# Shaping a minibinder against thioredoxin reductase

The starting design is a helical minibinder of 74 residues, set against thioredoxin reductase from Bacillota. The target sequence may represent just one domain of the enzyme.

Target: MFTDYDVIIIGSGCAGLAAGIYAARGGYETCILEKGAMGGEMMNRQLIENYPGFAEGVMGPDLASQMLEQADKAGAGVETGEVVSIQDKGNYKVVKTTDDSYTCKGIILASGSHPRLLNVPGEKELSAKGVFYCATCDGAQCAGKPVVVAGAGDSGLTEALLLEKLGCTVTVVEFMEQPKASQVLINRVDENPNIELICNTQIVGINGNEWVNGVEVEDRASGARRILDVQGIYIRIGLLPNTTYAESSLELTPNGYVVVDGNMKTSVDGIYAAGDIRANSPAQMSTAVGDGVVAYMNLNRYLSTLTD

Starting binder: SRKLRLVRYFYINFTYLFKKGMYGSIDMYYNKFIKAYNDYMNDPDATDEDDKEESRENLDIVLKDYKEYLKIQQ

A model of the two together, with the target as the first chain:
């Protein structure tokens, strides 16, 4: 049966590029669709210190450049396209973008996730200028400085502890009356004199000119406002998976992640998901690469079962 | 071609980084890249690949500079 591609991969982050490299090396006509910067979330990172193979670390845009060249040499092209729907037609699939429609034999979803925003004044304007969403990625930029961490779930308290190890004085601001994190993390934060946890408190604005210089908070019980004098804010109030285009086609978790089995297979034969988009991902670049390879390997097995 | 595809990736990504505005000295590198890119893509005197040799060489130089720039940013 004739299709525009054998494999369409949605997203050009490290999961998508890994899958694309393998699919092209496997002899498949492969297209990677990306709505934004080529390389996806790697382009939003600075020094990456936890990707194996780089003893001194690697800048996100540099890693993206290297992986894009590798994919291109293997024959996997990245094309600009914002996917709005996918459809299963049995022996083939349809991927629709805002501008075009493509047919293929299999799909790998690798469109990742994005951080939930506070949506307060200053957040967008000061993004990457003291407003950050990942201390593992951007903690060095505020080393030794006073900072805010928004959110007191496991990820927020873990980042507060990491930032404290970088020499920061940390104020964790939690909207709810009590933190949601594990008691072990709460105890470790409570025992640390350089970390303060304030609950029942809302962030209402982020101040700065060219760089963050303050975070305005409101006590939810009293309505009293004050400004925390800080040089950065790390927002850890959750992630939103990029699955809107698949909602009517695939089984998702209540939180919108793609349900997969141990082979990265979705609820639909011939459709796989890899990286931060799938349920129970550790959300690490290394696991995303591994997921992409696993997804390809099992898609390849599926493709071998197709008949005229 | 594959070379044109890679050049397009670098154009898109360099423009993306330039708009973020947080990388030191990026204006100088970006302006040199855009000039070399436009010279190569829009060479009005080129009738074949040999006519584009100088503009291709200039583009290769600025792409090398860009890749080195990416490696040394903090």

All structures and changes in binding described here are computed, not measured. Residues belong to the binder unless identified as the target's.

Helix 1 supplies most of the starting interface. At one end, Arg2, Arg5 and Leu6 gather around target Asp72, with Arg5 forming a salt bridge. Tyr9 lies against target Met38, Leu68 and Val78, Phe10 against target Ser65 and Glu69, and Ile12 against target Met38. Further along, Asn13, Tyr16 and Leu17 meet target Met43. From helix 3, Leu70 rests on target Pro61 and Asp62, while Lys67 and Lys71 pair with target Glu69 and Asp62, respectively.

Each round edits the best design so far, called the baseline.

## Round 1: Tyr23Asp

Tyr23Asp is predicted to bind far worse. This loop tyrosine only grazes target Arg45, Gln46, Met59 and Pro61, yet the variant cannot be placed reliably. A carboxylate may be costly beside this partly nonpolar patch, or the ring may support the loop. The baseline stands.

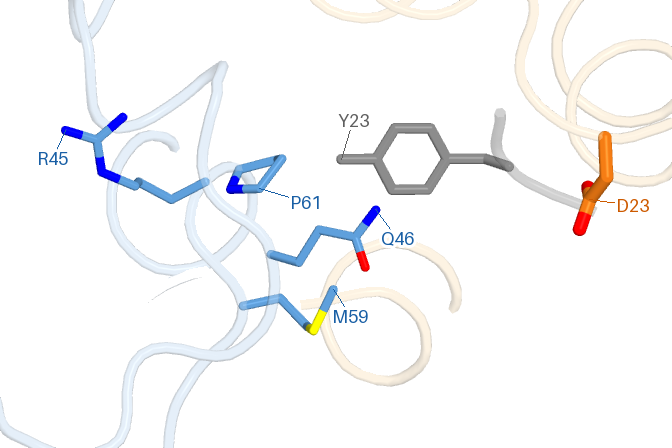
Tyr23Asp, overlaid on the earlier pose near target Arg45, Gln46, Met59 and Pro61, with the old side chain gray, the new one orange and target residues blue. These views use one predicted model apiece and draw its polar contacts as dashes; a bond that most other predictions lack is treated as absent in the text.

## Round 2: Leu6Trp

Leu6Trp comes out behind in the prediction and is dropped. Tryptophan keeps leucine's packing against target Glu69 and Asp72 and also reaches target Leu68. However, Tyr9 loses target Met38 and Phe10 loses target Ser65, suggesting that the large ring fits at its neighbors' expense.

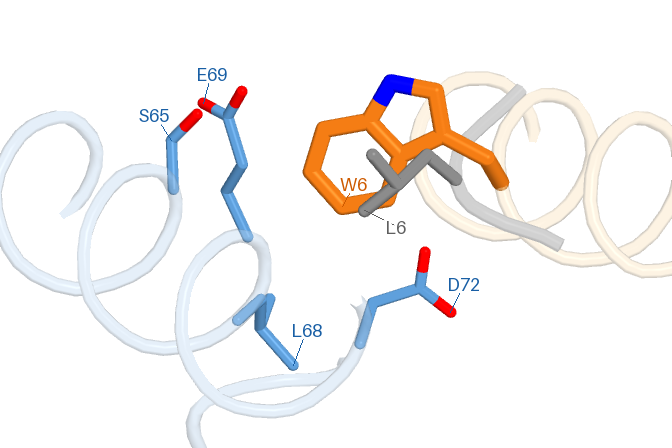
Leu6Trp beside target Ser65, Leu68, Glu69 and Asp72.

## Round 3: Leu6Asn, Phe10Met, Ile12Lys, Tyr16Met

Together, Leu6Asn, Phe10Met, Ile12Lys and Tyr16Met make a much poorer predicted binder, and none is kept. All four replace packing residues on helix 1, and Tyr16 also supplies a hydrogen bond to target Asn44. Losing so much fitted surface is a plausible cause, but no dependable pose emerges and no single edit can be blamed.

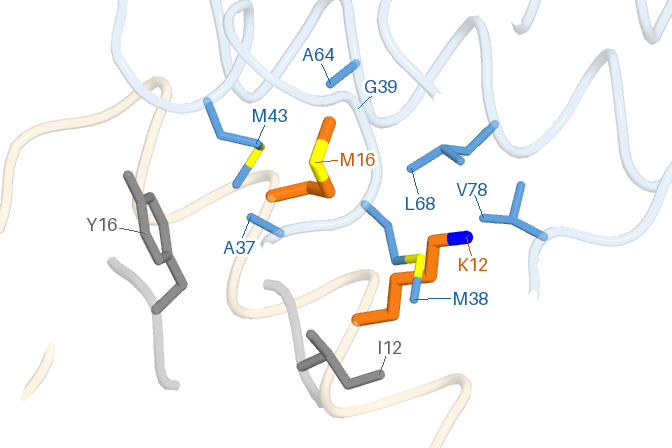
Tyr16Met and Ile12Lys, overlaid on the earlier pose near target Ala37, Met38 and Met43.

## Round 4: Arg8Asn, Tyr16Ile, Lys20Leu, Lys67His

Arg8Asn, Tyr16Ile, Lys20Leu and Lys67His are predicted to destabilize the complex greatly, so the baseline stays. Arg8 and Lys20 make only marginal contact beforehand. The likelier costs are Tyr16's packing and hydrogen bond, and Lys67's salt bridge to target Glu69, which a mostly neutral histidine would replace poorly. The variant's placement is too uncertain to check this.

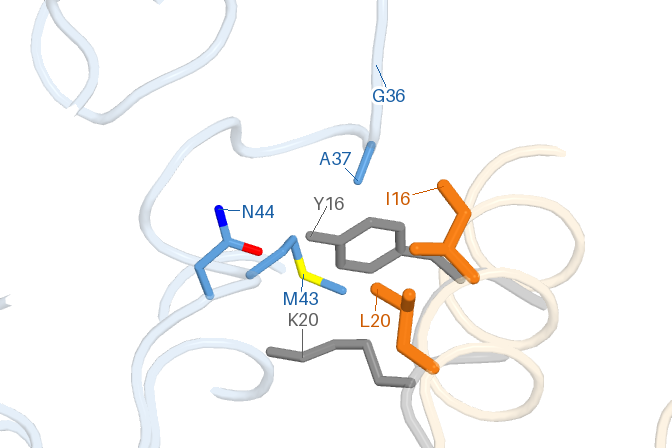
Tyr16Ile and Lys20Leu, overlaid on the earlier pose near target Ala37, Met43 and Asn44.

## Round 5: Arg2Lys, Phe10Trp, Ile12Ser, Met22Tyr

Arg2Lys, Phe10Trp, Ile12Ser and Met22Tyr leave predicted binding about the same and are not adopted. Lys2 only brushes target Asp72, Trp10 keeps target Ser65 but not Glu69, and Tyr22, like the methionine, only skims the surface. The binder shifts, and positions 9, 12 and 13 all stop packing against target Met38. New contacts may compensate: Ser25 hydrogen-bonds to target Asp62, and Met28 settles against target Asp62 and Ser65.

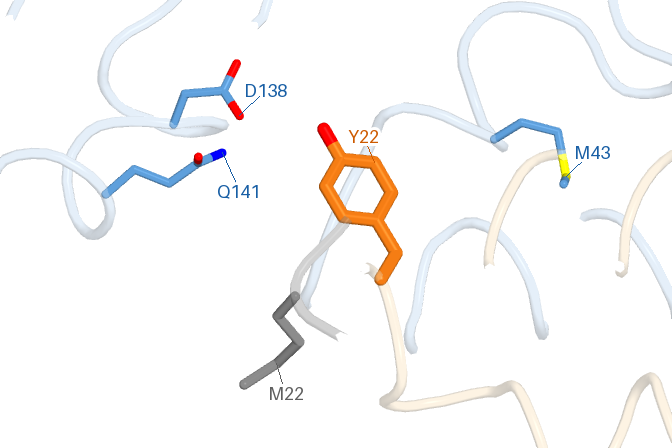
Met22Tyr near target Met43, Asp138 and Gln141, with the old binder overlaid on the new pose.

## Round 6: Thr15Ala, Asn58Gln, Ile61Thr, Gln73Met

With Thr15Ala, Asn58Gln, Ile61Thr and Gln73Met, the design is predicted to bind better, and all four edits enter the baseline. Only position 73, on helix 3, touches the target. Where glutamine just reaches target Met59, methionine packs against target Met59 and Pro61, a sensible nonpolar match.

Elsewhere, Arg8 gains a salt bridge to target Glu79 and a hydrogen bond to the backbone of target Val78, while Phe10 loses target Ser65. Ala15 and Gln58 may also help by favoring helical structure, so the credit belongs to the set.

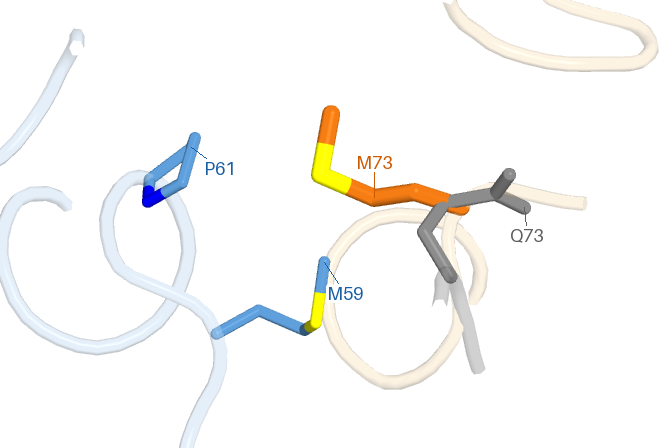
Gln73Met beside target Met59 and Pro61.

## Round 7: Arg2Lys, Arg5Met, Ile72Asn, Met73Phe

Arg2Lys, Arg5Met, Ile72Asn and Met73Phe come out far behind in the prediction and are discarded. In the baseline, Arg2 packs against target Asp72 and Lys73 and hydrogen-bonds to the latter's backbone, while Arg5 pairs with target Asp72. Their replacements make only glancing contact. Phe73 retains methionine's partners and position 72 contributes little contact either way, so the loss probably arises at the start of helix 1.

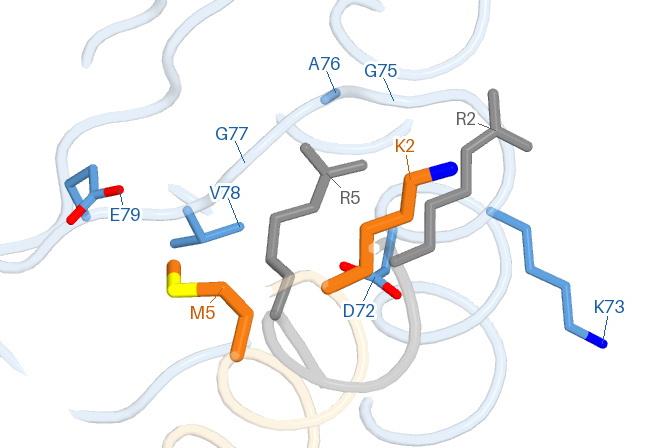
Arg5Met and Arg2Lys near target Asp72, Lys73, Gly77 and Glu79.

## Round 8: Glu57Lys, Gln58Lys, Asp65Tyr, Leu70Lys

Glu57Lys, Gln58Lys, Asp65Tyr and Leu70Lys give a much poorer predicted binder, leaving the baseline unchanged. Of these helix 3 positions, only 70 holds steady contact, exchanging packing on target Pro61 and Asp62 for a salt bridge to target Glu69. Lys67 loses that same partner, and Met73 leaves target Met59.

Tyr23 gains packing on target Met59 and Pro61, and Tyr66 a hydrogen bond to target Ser65, but these are evidently not enough. The lost packing or the helix's added positive charge may be responsible.

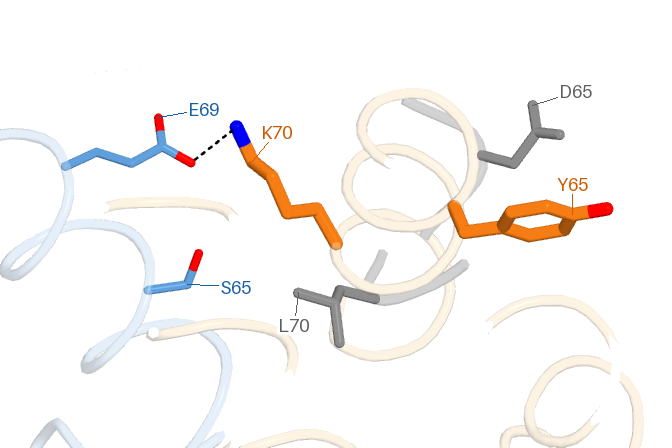
Leu70Lys and Asp65Tyr near target Ser65 and Glu69, with the old binder overlaid on the new pose.

## Round 9: Arg8His, Asn13Tyr, Lys67His, Lys71Ala

The combination of Arg8His, Asn13Tyr, Lys67His and Lys71Ala is predicted to bind far worse and is set aside. It removes the side chains that pair with target Glu79 and Glu69, and puts a bulky ring where Asn13 hydrogen-bonds to the backbone of target Met38. Lys71 is already marginal in this baseline. With no trustworthy pose, the likely costs cannot be separated.

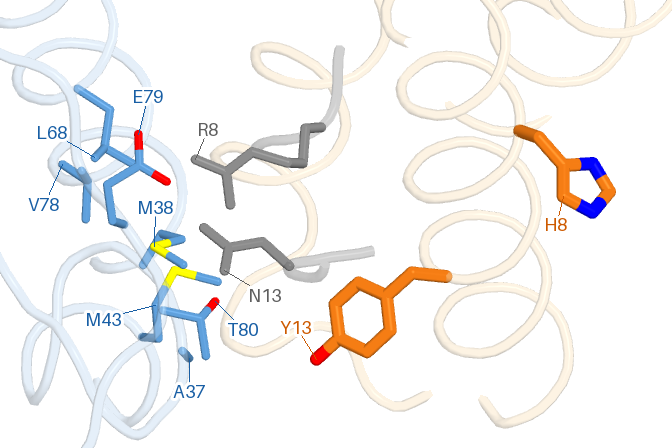
Asn13Tyr and Arg8His, overlaid on the earlier pose near target Met38, Met43, Val78 and Glu79.

## Round 10: Asn13Thr

Asn13Thr alone is predicted to destabilize the complex severely, so asparagine stays. It fits against target Met38 and Met43 while its amide bonds to the backbone of the former. The variant has no well-defined placement. Threonine is polar too, but shorter and branched, so this site probably depends on asparagine's particular reach and shape. That reading also fits the tyrosine of round 9.

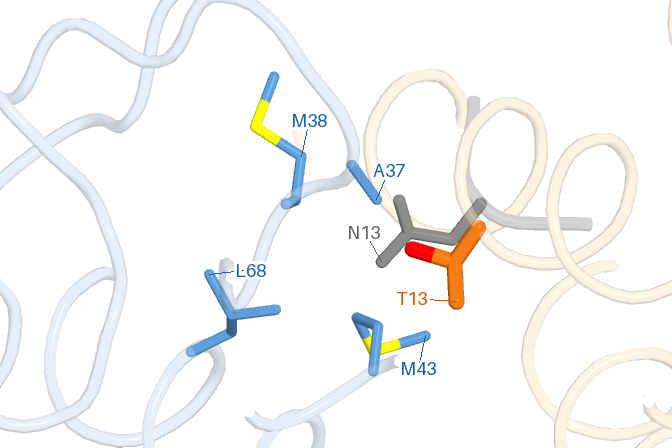
Asn13Thr among target Ala37, Met38, Met43 and Leu68.

## Round 11: Leu6His

Leu6His is a poorer predicted binder and is not retained. Histidine keeps contact with target Glu69 but gives up target Asp72, and Tyr9 again loses target Met38. Two different rings at position 6 produce that same side effect, suggesting that leucine's aliphatic shape seats the helix better.

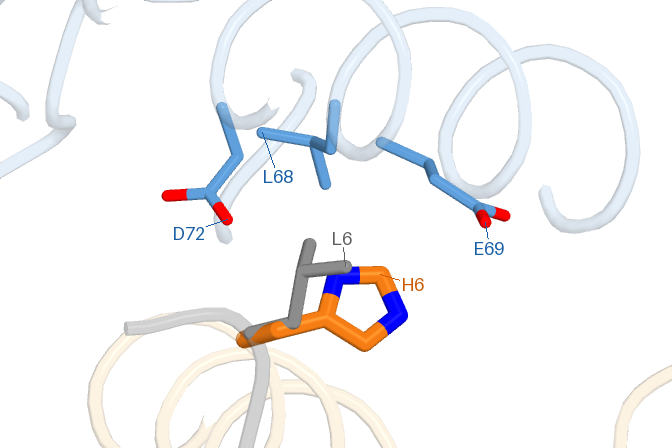
Leu6His beside target Leu68, Glu69 and Asp72.

## Round 12: Tyr9Arg

Tyr9Arg comes out about level in the prediction, and the baseline keeps tyrosine. Arginine's long stem still lies against target Met38 and Leu68, while a salt bridge to target Asp72 replaces the packing and backbone hydrogen bond at target Val78. The binder shifts, with Arg5 switching from target Asp72 to Glu79, Met22 meeting target Asn44 and Ser25 meeting target Pro61. Gains and losses appear to balance.

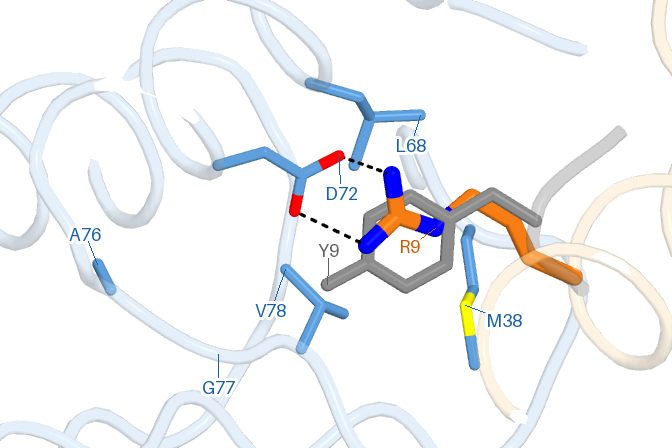
Tyr9Arg near target Met38, Leu68, Asp72 and Val78.

## Round 13: Arg8Tyr, Tyr9Phe, Met22Asn, Leu70Lys

Arg8Tyr, Tyr9Phe, Met22Asn and Leu70Lys make little difference to predicted binding and are not carried forward. Positions 8 and 9 lose their hydrogen bonds to target Val78, and the salt bridge to target Glu79 goes, though Phe9 still touches target Met38. Asn22 gives up packing on target Lys129, and Lys70 has no lasting contact.

In the shifted pose, Arg2 pairs with target Asp72, Phe10 packs against target Glu69 and Ser25 against target Pro61, perhaps offsetting the losses. Leu70Lys, also present in round 8, is therefore tolerable in some company.

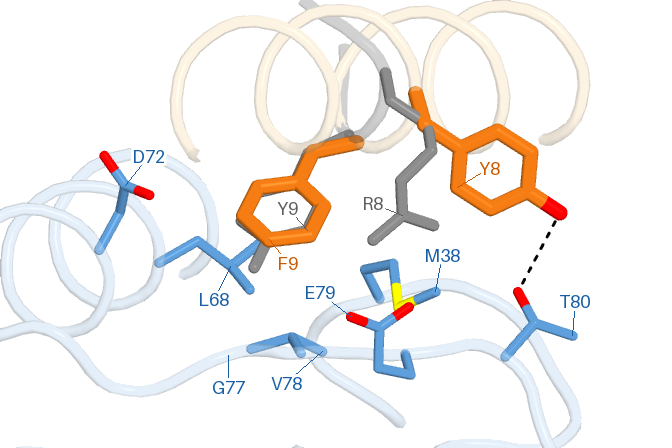
Tyr9Phe and Arg8Tyr near target Met38, Val78, Glu79 and Thr80.

## Round 14: Lys19Glu

Lys19Glu comes out ahead in the prediction and joins the baseline. Neither side chain, late in helix 1, makes a persistent target contact, but the pose changes. Phe10 gains packing on target Glu69, Met22 on target Asn44 and Ser25 on target Pro61. Leu6 loses target Glu69, and Arg8 releases target Val78 and Glu79.

The charge reversal may act indirectly, through the nearby loop or longer-range electrostatics. Similar contacts appear in rounds 12 and 13 without a net gain, so they alone do not explain the result.

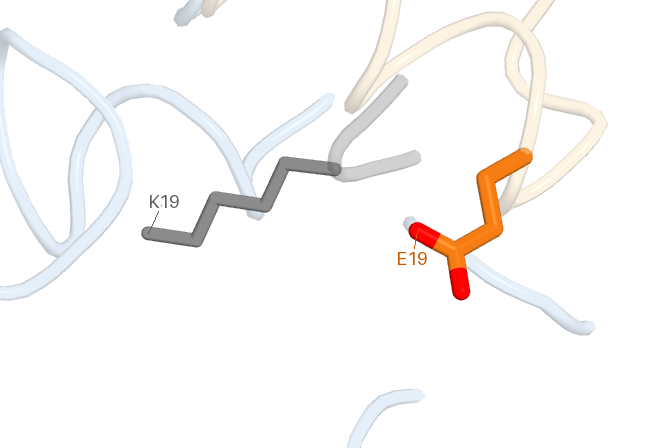
Lys19Glu, with the old binder overlaid on the new pose and no target residue close enough to draw.

## Round 15: Glu68Lys

With Glu68Lys, predicted binding is essentially unchanged, and the baseline holds. This helix 3 position has no steady partner on the target with either charge. Arg2 picks up a hydrogen bond to the backbone of target Asp72, without evident benefit.

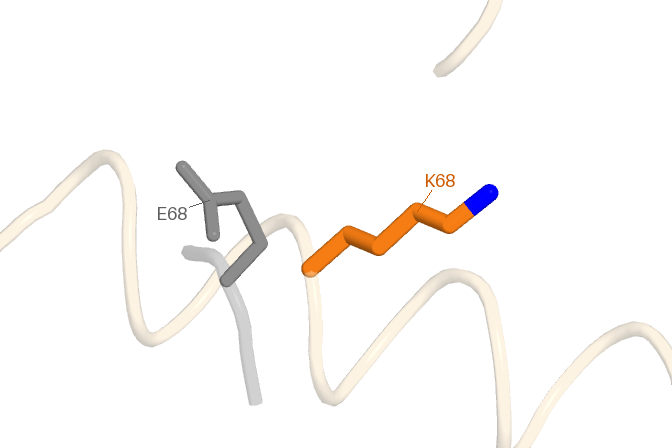
Glu68Lys, with no target residue near enough to show.

## Round 16: Lys20Tyr

Lys20Tyr is predicted to bind about as well as the baseline and is not taken up. Lys20, at the end of helix 1, hydrogen-bonds through its backbone to target Gln141, whereas tyrosine holds no regular contact. That bond seems to contribute little.

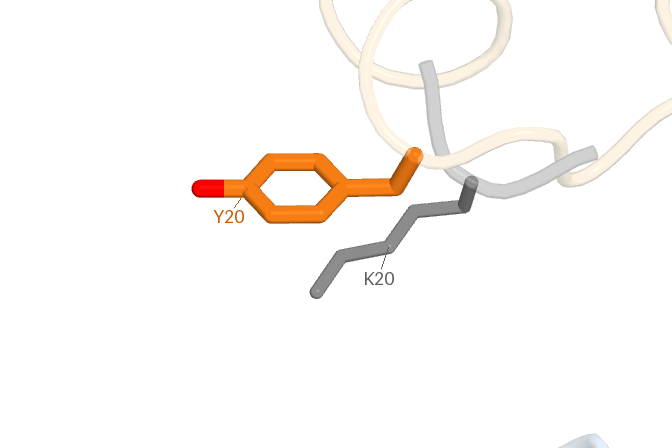
Lys20Tyr, with no target residue within drawing range.

## The final design and what the target wants

The best design is the baseline from round 14, carrying Thr15Ala, Lys19Glu, Asn58Gln, Ile61Thr and Gln73Met. It is predicted to bind far better than the start, and its interface is modelled with confidence.

Final binder: SRKLRLVRYFYINFAYLFEKGMYGSIDMYYNKFIKAYNDYMNDPDATDEDDKEESREQLDTVLKDYKEYLKIMQ

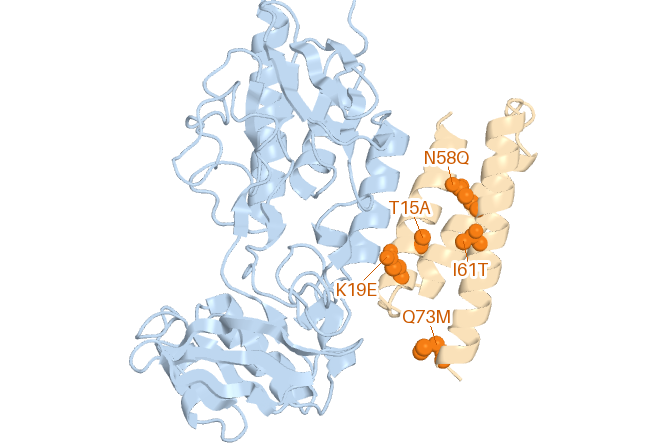
The whole final complex, with the target pale blue, the binder pale orange and side chains that differ from the start as orange spheres.

The predictions favor a helix laid across target Met38 and Met43, combining nonpolar packing with well-placed hydrogen bonds. The clearest preferences are asparagine at 13, reaching the target backbone, and leucine at 6, against target Asp72. Phe10, Ile12, Tyr16 and Leu17 supply further packing, with Tyr16 also bonding to target Asn44, though none is tested alone. Arginines at 2 and 5 appear useful near target Asp72 and Gly77, again on evidence from combined edits. Position 9 is more forgiving, accepting a ring or a long side chain that reaches target Met38.

In the final pose, helix 3 no longer makes steady contact, and the loop and helix 2 provide the second surface. Met22 lies against target Asn44, the small polar Ser25 bonds to target Asp62, and Met28 covers target Asp62 and Ser65. Tyr29 packs against target Met43, Pro61 and Ser65 and bonds to the proline's backbone, while Lys32 pairs with target Glu69.

The predictions also favor glutamate over lysine at 19 and tyrosine over aspartate at 23, so positions with little direct contact deserve attention. They argue against rings at 6, threonine at 13, and stripping several packing or charged contacts from helix 1 at once. A new contact should always be weighed against those it displaces.